Fitting a nanobody to an immunoglobulin V-set domain

How does a binder grip a surface where greasy side chains alternate with glycines, polar groups and charges? Burying hydrocarbon is favorable, but each polar group that loses its water needs a new partner. That is the problem posed by the strands and loops of our target, an immunoglobulin V-set domain-containing protein from catarrhine primates.

Target sequence: MGPLSASLLIFWNSPTTAQVTIEAQPTKVSEGKDVLLLVHNLPKNIAGYIWYKGQIMDLQHYITAYTTDTEMILFGPAYSGRETVYSNASLLIQSVTKNDTGSYTIQIIKRGHRTEGVTGHYTLY

Starting nanobody (VHH): EVQLVESGGGLVQAGGSLRLSCAASGFTFSDSNFGWYRQAPGKQRVVVASIENSGKTAYPDSVKGRFTISRDNAKNTVYLQMNSLKPEDTAVYYCAKLYEDPLRDPHWGQGTQVTVSS

The two are predicted to dock like this:
Amino acid sequence: MGPLSASLLIFWNSPTTAQVTIEAQPTKVSEGKDVLLLVHNLPKNIAGYIWYKGQIMDLQHYITAYTTDTEMILFGPAYSGRETVYSNASLLIQSVTKNDTGSYTIQIIKRGHRTEGVTGHYTLY
Amino acid sequence: EVQLVESGGGLVQAGGSLRLSCAASGFTFSDSNFGWYRQAPGKQRVVVASIENSGKTAYPDSVKGRFTISRDNAKNTVYLQMNSLKPEDTAVYYCAKLYEDPLRDPHWGQGTQVTVSS
């Protein structure tokens, strides 16, 4: 396993300048049902989104990512097979289990400013 | 120079199987992560399997249980075993070398056509 790239390390440690809000639909979800995490107040000029399990933007805990220029979805180490990220940043989690509870973090990367980002947090119960 | 060359595509009847291969060169294979992606006409290119350098795999539920990604570090080759094929699996399949930065563009192969007839 090679080390993280220098650009990833800079990005990982960069301070965030703003936050977005995350709304769950439904607001409360039962085990076995789907939940959609909607993201409000998206900034302009977005390069991509990274969704993480937990409060820390640790690449070992990223679930999935979306890149706007290529419109690609990538799977991260925390991907369970049941998550889908959309172009509007929302995250669908299908057939929720107890393992899906806990914090979720989105990191939104703006074009030309990989060291700056916009974040949002949500805790699924 | 990073090169990925896919092979093994073709025409197959529904319910059949195919094994795709991706021969890699120009980088340290054993340190790299890979994915198989597919693109149907008029659709976005979507991931159907990923494999980490550790051997850990991931699949969307739409193919889980039917598709298996594997790697052979001695042959610098990534495979996709596709079983119980459906017409909906018809697409061009691409091998991709993935980077640790998820927003860094992958290196793509040329693609290989898979056509599943009913």
């Amino acid at each position: 396993m090679g080390p993280l790239s220098a650009s990833l390390l800079i990005f990982w440690n960069s301070p965030t300048t703003a936050q977005v809000t995350i709304e769950a639909q439904p607001t409360k979800v039962s085990e076995g049902k789907d939940v959609l995490l909607l993201v409000h107040n998206l900034p302009k000029n977005i390069a991509g989104y990274i969704w993480y399990k937990g409060q820390i933007m640790d690449l070992q805990h990223y679930i999935t990512a979306y890149t706007t220029d290529t419109e690609m979805i990538l799977f991260g180490p925390a991907y369970s097979g049941r998550e889908t990220v959309y172009s509007n940043a929302s995250l669908l989690i299908q057939s929720v289990t107890k393992n899906d509870t806990g914090s979720y973090t989105i990191q939104i990367i703006k074009r030309g400013h990989r060291t700056e980002g916009v974040t949002g947090h949500y805790t699924l119960y | 120079e990073v090169q990925l060359v896919e092979s093994g595509g073709g025409l197959v009847q529904a319910g059949g199987s195919l094994r795709l291969s991706c021969a890699a060169s120009g980088f340290t294979f054993s340190d790299s992560n890979f994915g198989w992606y597919r693109q149907a006409p008029g659709k976005q290119r979507v991931v159907v399997a990923s494999i980490e350098n550790s051997g850990k795999t991931a699949y969307p539920d739409s193919v889980k249980g039917r598709f298996t990604i594997s790697r052979d570090n001695a042959k610098n080759t990534v495979y996709l075993q596709m079983n119980s094929l459906k017409p909906e699996d018809t697409a061009v399949y691409y091998c991709a070398k993935l980077y640790e930065d998820p927003l860094r563009d992958p290196h793509w192969g040329q693609g290989t056509q898979v056509t599943v007839s009913s």

All structures and binding changes here are computed predictions, not measurements. Residues are numbered sequentially along each chain, not by an antibody scheme. Each variant is made from the current lead and compared with it, beginning with the starting nanobody.

Q: Are S50G and E52D, which shorten two CDR2 residues, likely to strengthen binding? The starting nanobody has no reliable placement, so their contacts are unknown.

A: No, they are predicted to weaken it. The variant cannot be placed reliably either, so contacts offer no explanation.

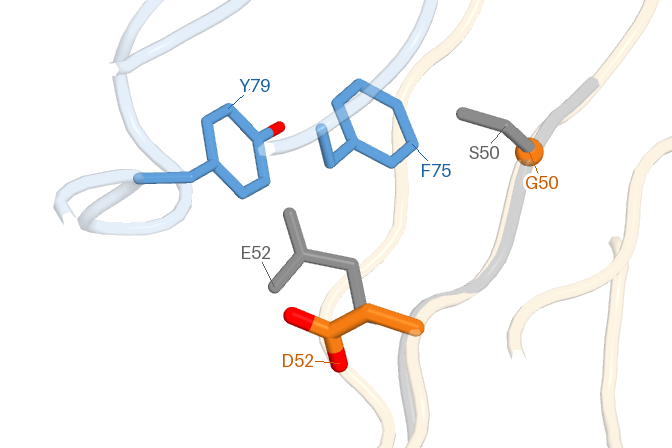
E52D and S50G near target Phe75 and Tyr79, with the old binder overlaid on the new pose (old side chains gray, new ones orange, target residues blue). Here and below, any dashes link polar atoms that lie close in one sampled model; a bond that most other predictions lack is treated as absent in the text.

Q: What would you anticipate from S50F in CDR2 with L103K in CDR3, again replacing residues with no known partners?

A: A decline in predicted binding. The docking remains too uncertain to say what the added ring or charge does, and the start remains the current lead.

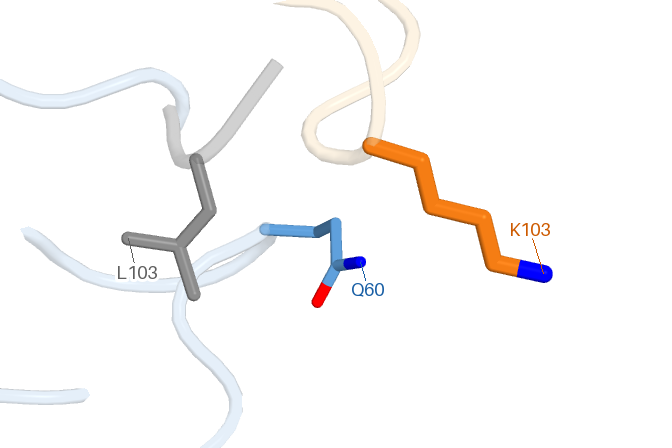
L103K near target Gln60, with the old binder overlaid on the new pose.

Q: What happens to affinity when E52Y and Y59K are introduced into the still unplaced CDR2?

A: Predicted affinity rises sharply, and this variant becomes the current lead. Binder Tyr52 hydrogen-bonds to the backbone of target Phe75 and Gly76 and rests against Gly76 and Pro77, while binder Lys59 only grazes the target. Glycine leaves its backbone accessible, and a ring plausibly covers this stretch better than a carboxylate, though either edit could contribute.

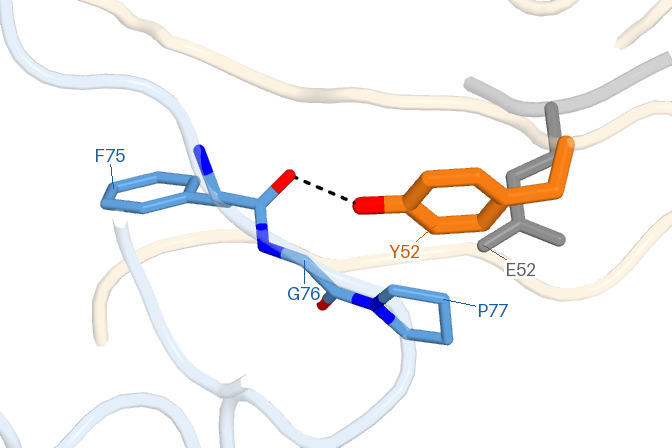
E52Y with target Phe75, Gly76 and Pro77.

Q: Would Y52N with K59D leave binding unaffected? They replace the tyrosine lying on target Gly76 and Pro77 and the lysine skimming target Phe75, Tyr79 and Gly81.

A: No, predicted binding drops steeply, and no dependable pose remains. Asparagine may offer too little nonpolar surface, and the charge reversal could also matter.

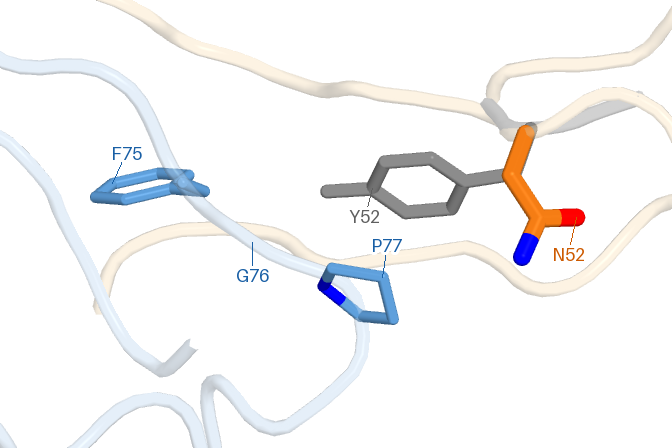
Y52N overlaid on the earlier pose, with target Phe75, Gly76 and Pro77.

Q: Is Y52L with P102M likely to strengthen binding? Binder Tyr52 bonds to the target backbone, and CDR3's Pro102 sits against target Ile50, Leu59, Tyr62 and Ala65.

A: No, modelled binding weakens. The nanobody shifts, bringing its Leu52 to target Leu59 and Gln60 and its Met102 to target Ile50, Tyr52, Asp58, Leu59 and Tyr62. Binder Tyr37, Lys56 and Ala58 each lose a contact. Trading rigid proline for flexible methionine may unsettle the fit.

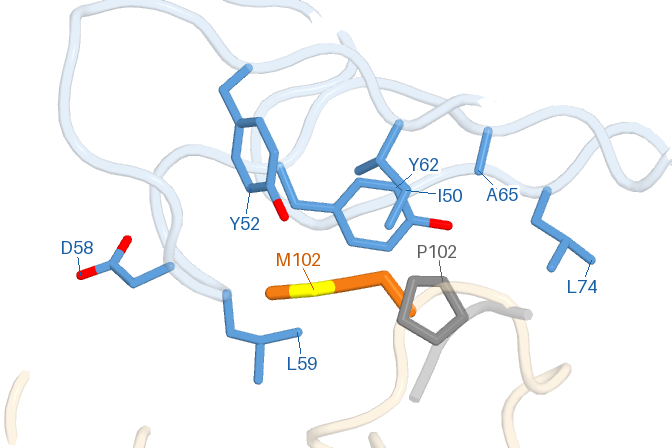
P102M among target Ile50, Tyr52, Asp58, Leu59, Tyr62 and Ala65.

Q: If you tried Y52L, A58L and E100L, what would you expect? Binder Tyr52 covers target Gly76 and Pro77, binder Ala58 meets target Phe75 and Tyr79, and CDR3's Glu100 hardly reaches target Leu59.

A: A large predicted improvement, and all three edits enter the current lead. Binder Leu52 meets target Pro77, Leu58 lies against the same two aromatic residues as the alanine, and Leu100 contacts target Leu59 and Pro77. Better hydrophobic burial is a likely reason. Notice that Y52L has now appeared in both a loss and a gain, so its companions matter.

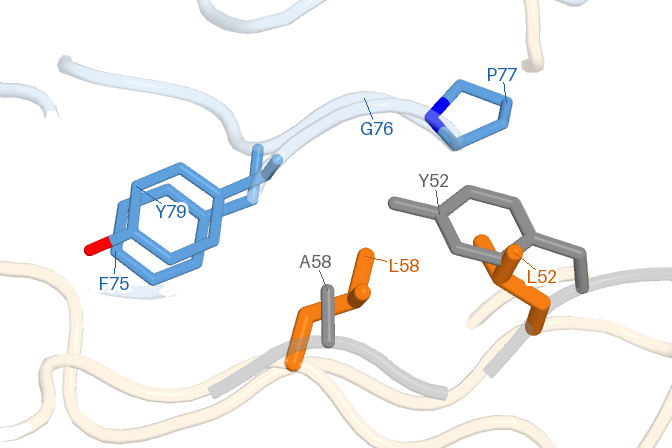
A58L and Y52L with target Phe75, Gly76, Pro77 and Tyr79.

Q: What happens to affinity with L58V and L100Y? The first leucine rests on target Phe75 and Tyr79, the second on target Leu59 and Pro77.

A: Computed affinity falls heavily, and the placement becomes uncertain. Valine may be the wrong shape for the aromatic patch, or tyrosine too bulky for its place in CDR3.

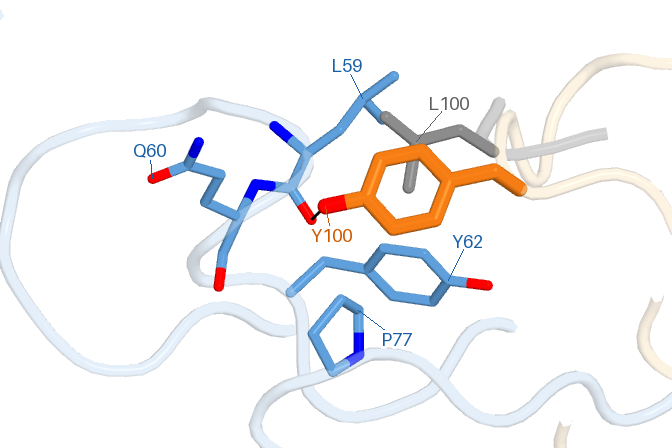
L100Y with target Leu59, Gln60, Tyr62 and Pro77.

Q: Is it true that K56Y and L103Y would leave binding unchanged? Binder Lys56 hydrogen-bonds to the backbone of target Pro77, and binder Leu103 contacts target Ile50, Ile109 and Arg114.

A: No, binding is predicted to drop greatly, with no trustworthy pose. Losing the lysine's hydrogen bond or crowding CDR3 with a ring could each be responsible.

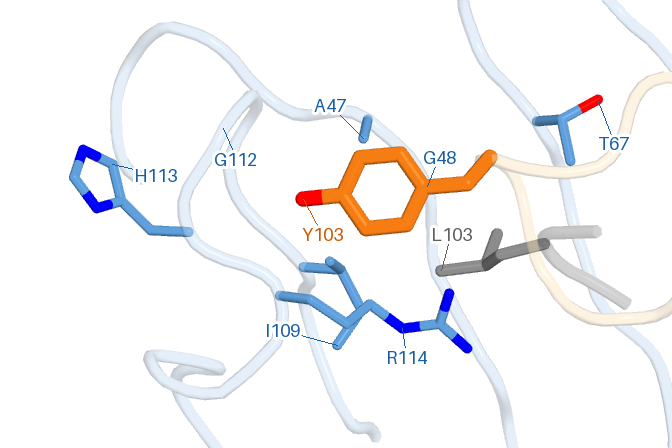
L103Y overlaid on the earlier pose, near target Gly48, Thr67, Ile109 and Arg114.

Q: Are L52F, K59T and P102S likely to tighten binding? Binder Leu52 touches target Pro77, binder Lys59 sits at the interface's edge, and binder Pro102 nestles against target Ile50, Tyr62, Ala65 and Leu74.

A: No, predicted binding is much weaker. Binder Phe52 spans target Phe75 to Pro77, but Thr59 and Ser102 find no lasting partner. The pose moves, and binder Tyr37 and Gln44 lose hydrogen bonds. Small, polar serine probably cannot replace proline's ring on that nonpolar patch.

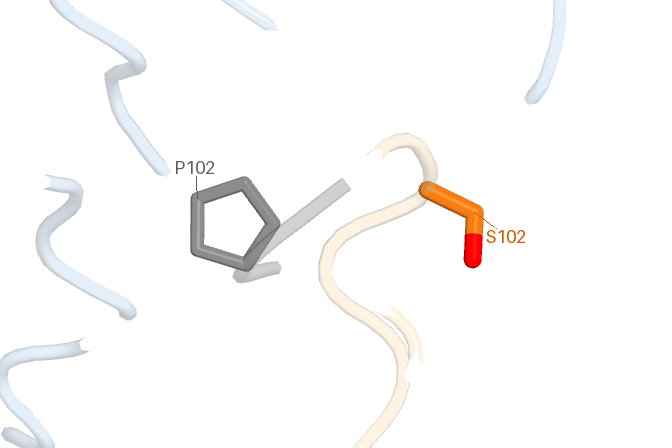
P102S, with the old binder overlaid on the new pose and no target residue near enough to draw.

Q: What would you anticipate from L58I and L103I? These swap in an isomer for the leucine on target Phe75 and Tyr79 and for the one on target Ile50, Ile109 and Arg114.

A: A large decline in modelled binding. Binder Ile58 keeps both aromatic partners, and Ile103 meets target Gly48 and Ile50. However, framework Tyr37 and Asp61 lose their hydrogen bonds to the backbone of target Ile73 and Gly81. Branching closer to the main chain may alter how the whole nanobody sits.

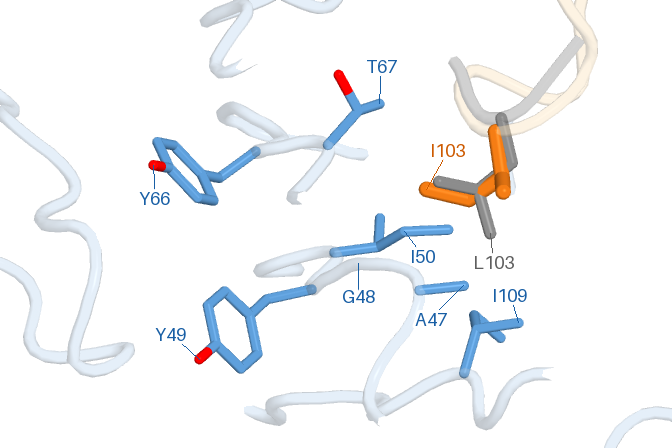
L103I with target Gly48, Ile50, Thr67 and Ile109.

Q: How does affinity respond to K59Y and L100R? The lysine brushes target Phe75, Tyr79 and Gly81, while the leucine leans on target Leu59 and Pro77.

A: Predicted affinity falls. Binder Tyr59 stays as peripheral as the lysine, Arg100 makes no stable contact, and neighboring Asp101 and Pro102 each lose one. A charged side chain seems poorly suited to the nonpolar surface the leucine covers.

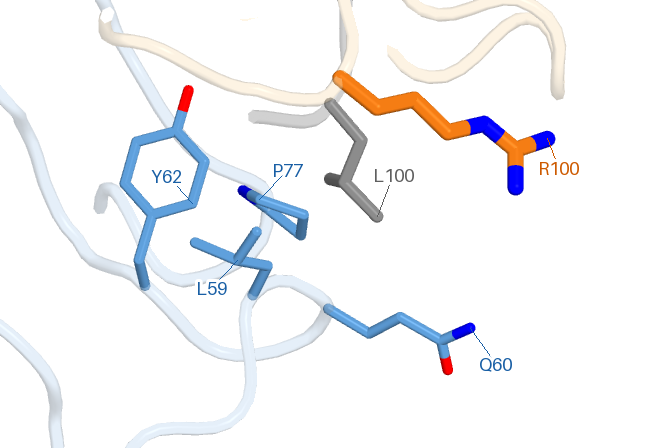
L100R with target Leu59, Gln60, Tyr62 and Pro77.

Q: Would K59S and L98V leave binding as it is? Binder Lys59 only skims target Phe75, Tyr79 and Gly81, and CDR3's Leu98 scarcely meets target Leu74.

A: No, predicted binding rises, and both edits join the current lead. Binder Ser59 remains marginal, but Val98 settles against target Leu74. Binder Ser50, Lys56 and Leu58 gain contacts with target Phe75, Pro77 and Gly76, respectively, while binder Leu100 leaves target Leu59 and Pro77 and lies on Tyr62. The smaller side chains may let the surfaces seat more closely.

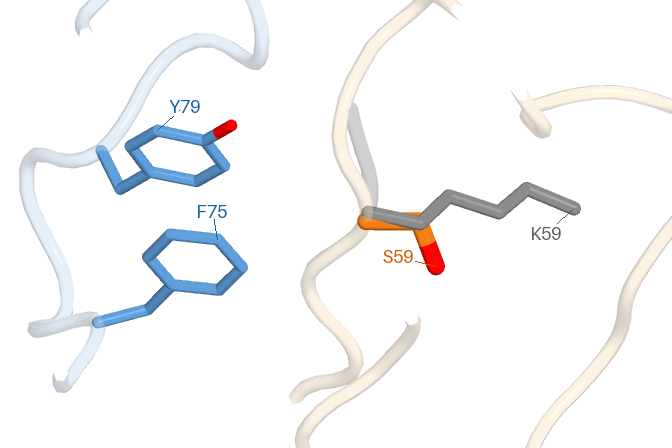
K59S with target Phe75 and Tyr79.

Q: Are S50M, V98L and L100Q likely to strengthen binding? The old residues contact target Phe75, Leu74 and Tyr62, respectively, the last with a backbone hydrogen bond as well.

A: No, they are expected to weaken it. Binder Met50 reaches target Leu74 and Phe75, and Leu98 keeps the valine's partner, but Gln100 gives up target Tyr62 and merely grazes Leu59. That loss may outweigh the methionine's added surface.

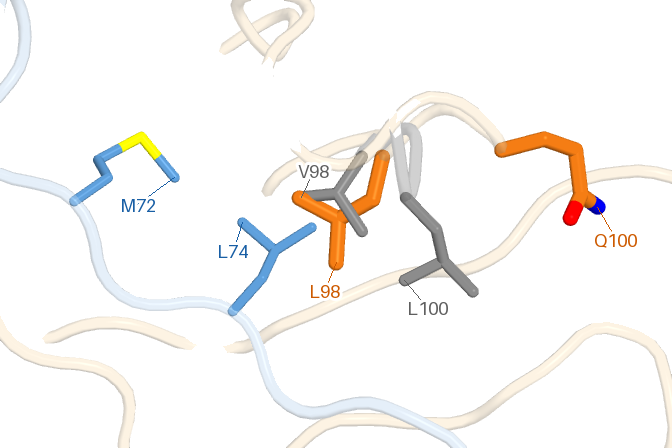
L100Q and V98L with target Met72 and Leu74, the old binder overlaid on the new pose.

Q: If you tried S50D, L58V and L103W, what would follow? The serine touches target Phe75, the first leucine target Phe75, Gly76 and Tyr79, and the second target Ile109.

A: A steep predicted decline, with no reliable placement to inspect. A charge against a phenyl ring, a shorter branched residue and a bulky indole are all plausible causes.

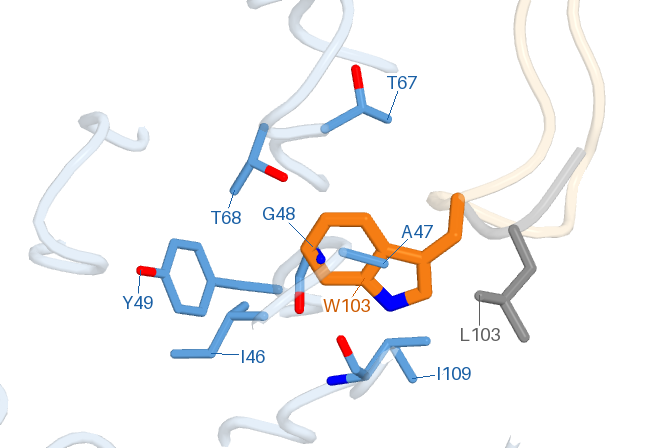
L103W overlaid on the earlier pose, near target Ala47, Gly48, Thr67 and Ile109.

Q: What happens to affinity when CDR3 takes L103F and P106L? Its Leu103 rests on target Ile109, and its Pro106 on target Thr70 and Met72.

A: Computed affinity falls. Binder Phe103 spreads over target Ala47, Gly48, Ile50, Thr67 and Ile109, but Leu106 only brushes target Leu74, and binder Ser50, Lys56 and Leu58 each lose a contact. A broader footprint in one place apparently fails to repay losses elsewhere.

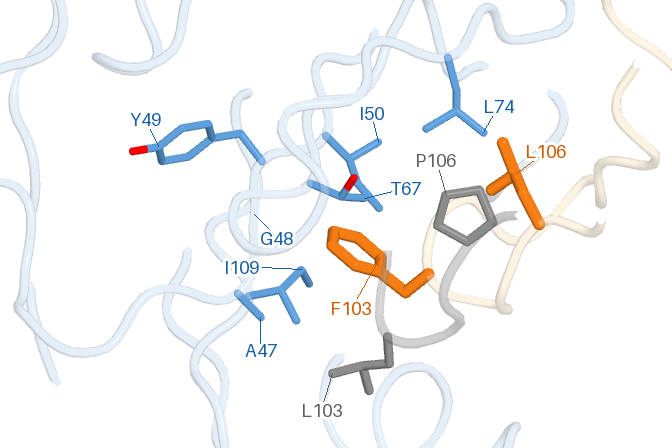
L103F and P106L with target Ala47, Gly48, Ile50, Thr67, Leu74 and Ile109.

Q: Is binding indifferent to L58F and L100V? Binder Leu58 covers target Phe75, Gly76 and Tyr79, and binder Leu100 holds target Tyr62.

A: No, predicted binding drops sharply, and the docking becomes unreliable. Both replacements are hydrophobic, which suggests that shape matters at one or both positions.

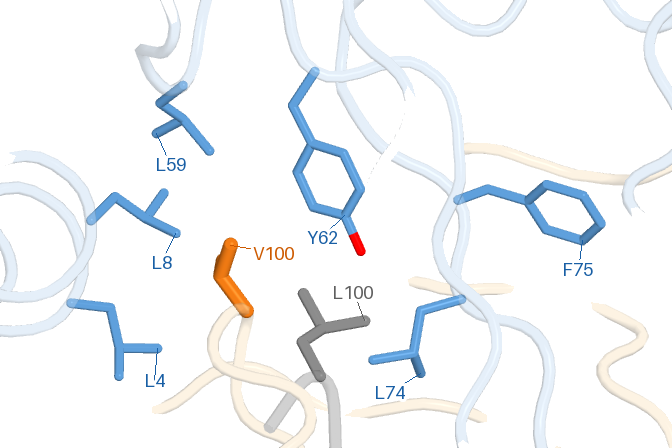
L100V with target Leu59, Tyr62, Leu74 and Phe75.

Q: Is L58Q with S59W likely to improve binding? The leucine lies across target Phe75, Gly76 and Tyr79, with the serine making only faint contact beside it.

A: No, modelled binding weakens. Binder Gln58 keeps target Phe75 and hydrogen-bonds to the Gly76 backbone, but loses Tyr79. Binder Trp59 stays marginal, and Ser50 parts from target Phe75. The new hydrogen bond probably does not compensate for the lost packing.

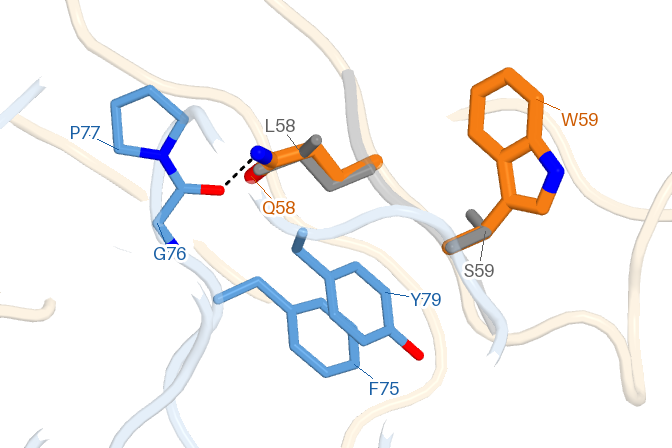
L58Q and S59W with target Phe75, Gly76, Pro77 and Tyr79.

Q: What outcome would you anticipate from V98Y and L100I, replacing the valine on target Leu74 and the leucine on target Tyr62?

A: A decline in predicted binding. Binder Tyr98 contacts target Met72 and Leu74 and hydrogen-bonds to the Phe75 backbone, while binder Ile100 keeps target Tyr62 and adds Leu59. Binder Pro102 loses target Thr67, but the contacts do not clearly explain the result.

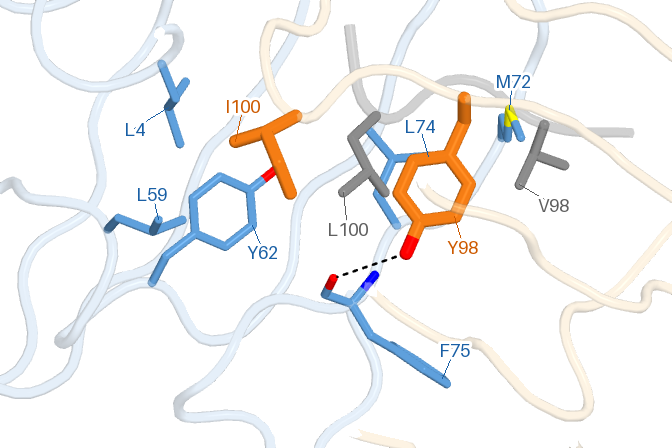
L100I and V98Y with target Leu59, Tyr62, Met72, Leu74 and Phe75.

The best design overall carries E52L, A58L, Y59S, L98V and E100L relative to the start. It has a confidently modelled interface and is predicted to bind far better.

Final sequence: EVQLVESGGGLVQAGGSLRLSCAASGFTFSDSNFGWYRQAPGKQRVVVASILNSGKTLSPDSVKGRFTISRDNAKNTVYLQMNSLKPEDTAVYYCAKVYLDPLRDPHWGQGTQVTVSS

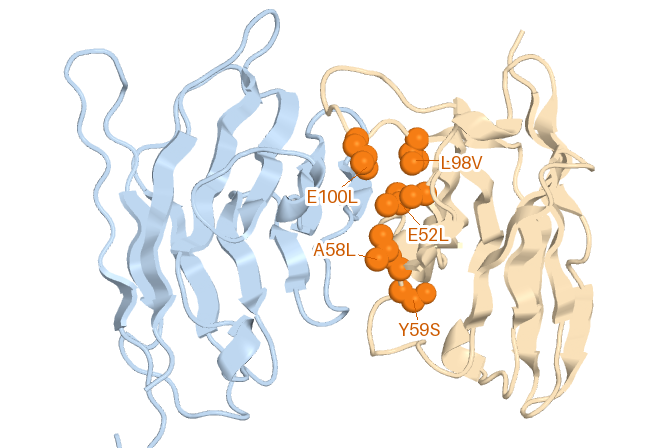
The final complex, with the target pale blue, the binder pale orange and side chains that differ from the start as orange spheres.

So what does this target want? Because edits always come in groups, preferences at single positions are inferences. Along target Phe75 to Tyr79, the predictions favor leucines at binder positions 52 and 58, a small serine at 50, and Lys56 bonding to the target backbone. Binder position 59 stays peripheral, and serine suffices there.

In CDR3, they favor compact nonpolar residues: Val98 on target Leu74, Leu100 on target Tyr62, Pro102 and Leu103 around target Ile109, and Pro106 on target Thr70 and Met72. The framework shares the load. Its Tyr37, Val47, Pro60 and Trp108 cover target Met72, Ile73 and Phe75, and its Tyr37 and Asp61 hydrogen-bond to the target backbone.

The predictions disfavor variants that replace either CDR3 proline, put acidic residues into CDR2, or exchange binder Leu58, Leu100 or Leu103 for aromatic, polar or beta-branched side chains. Above all, they favor matching the shape of this surface while keeping CDR2, CDR3 and the framework seated together.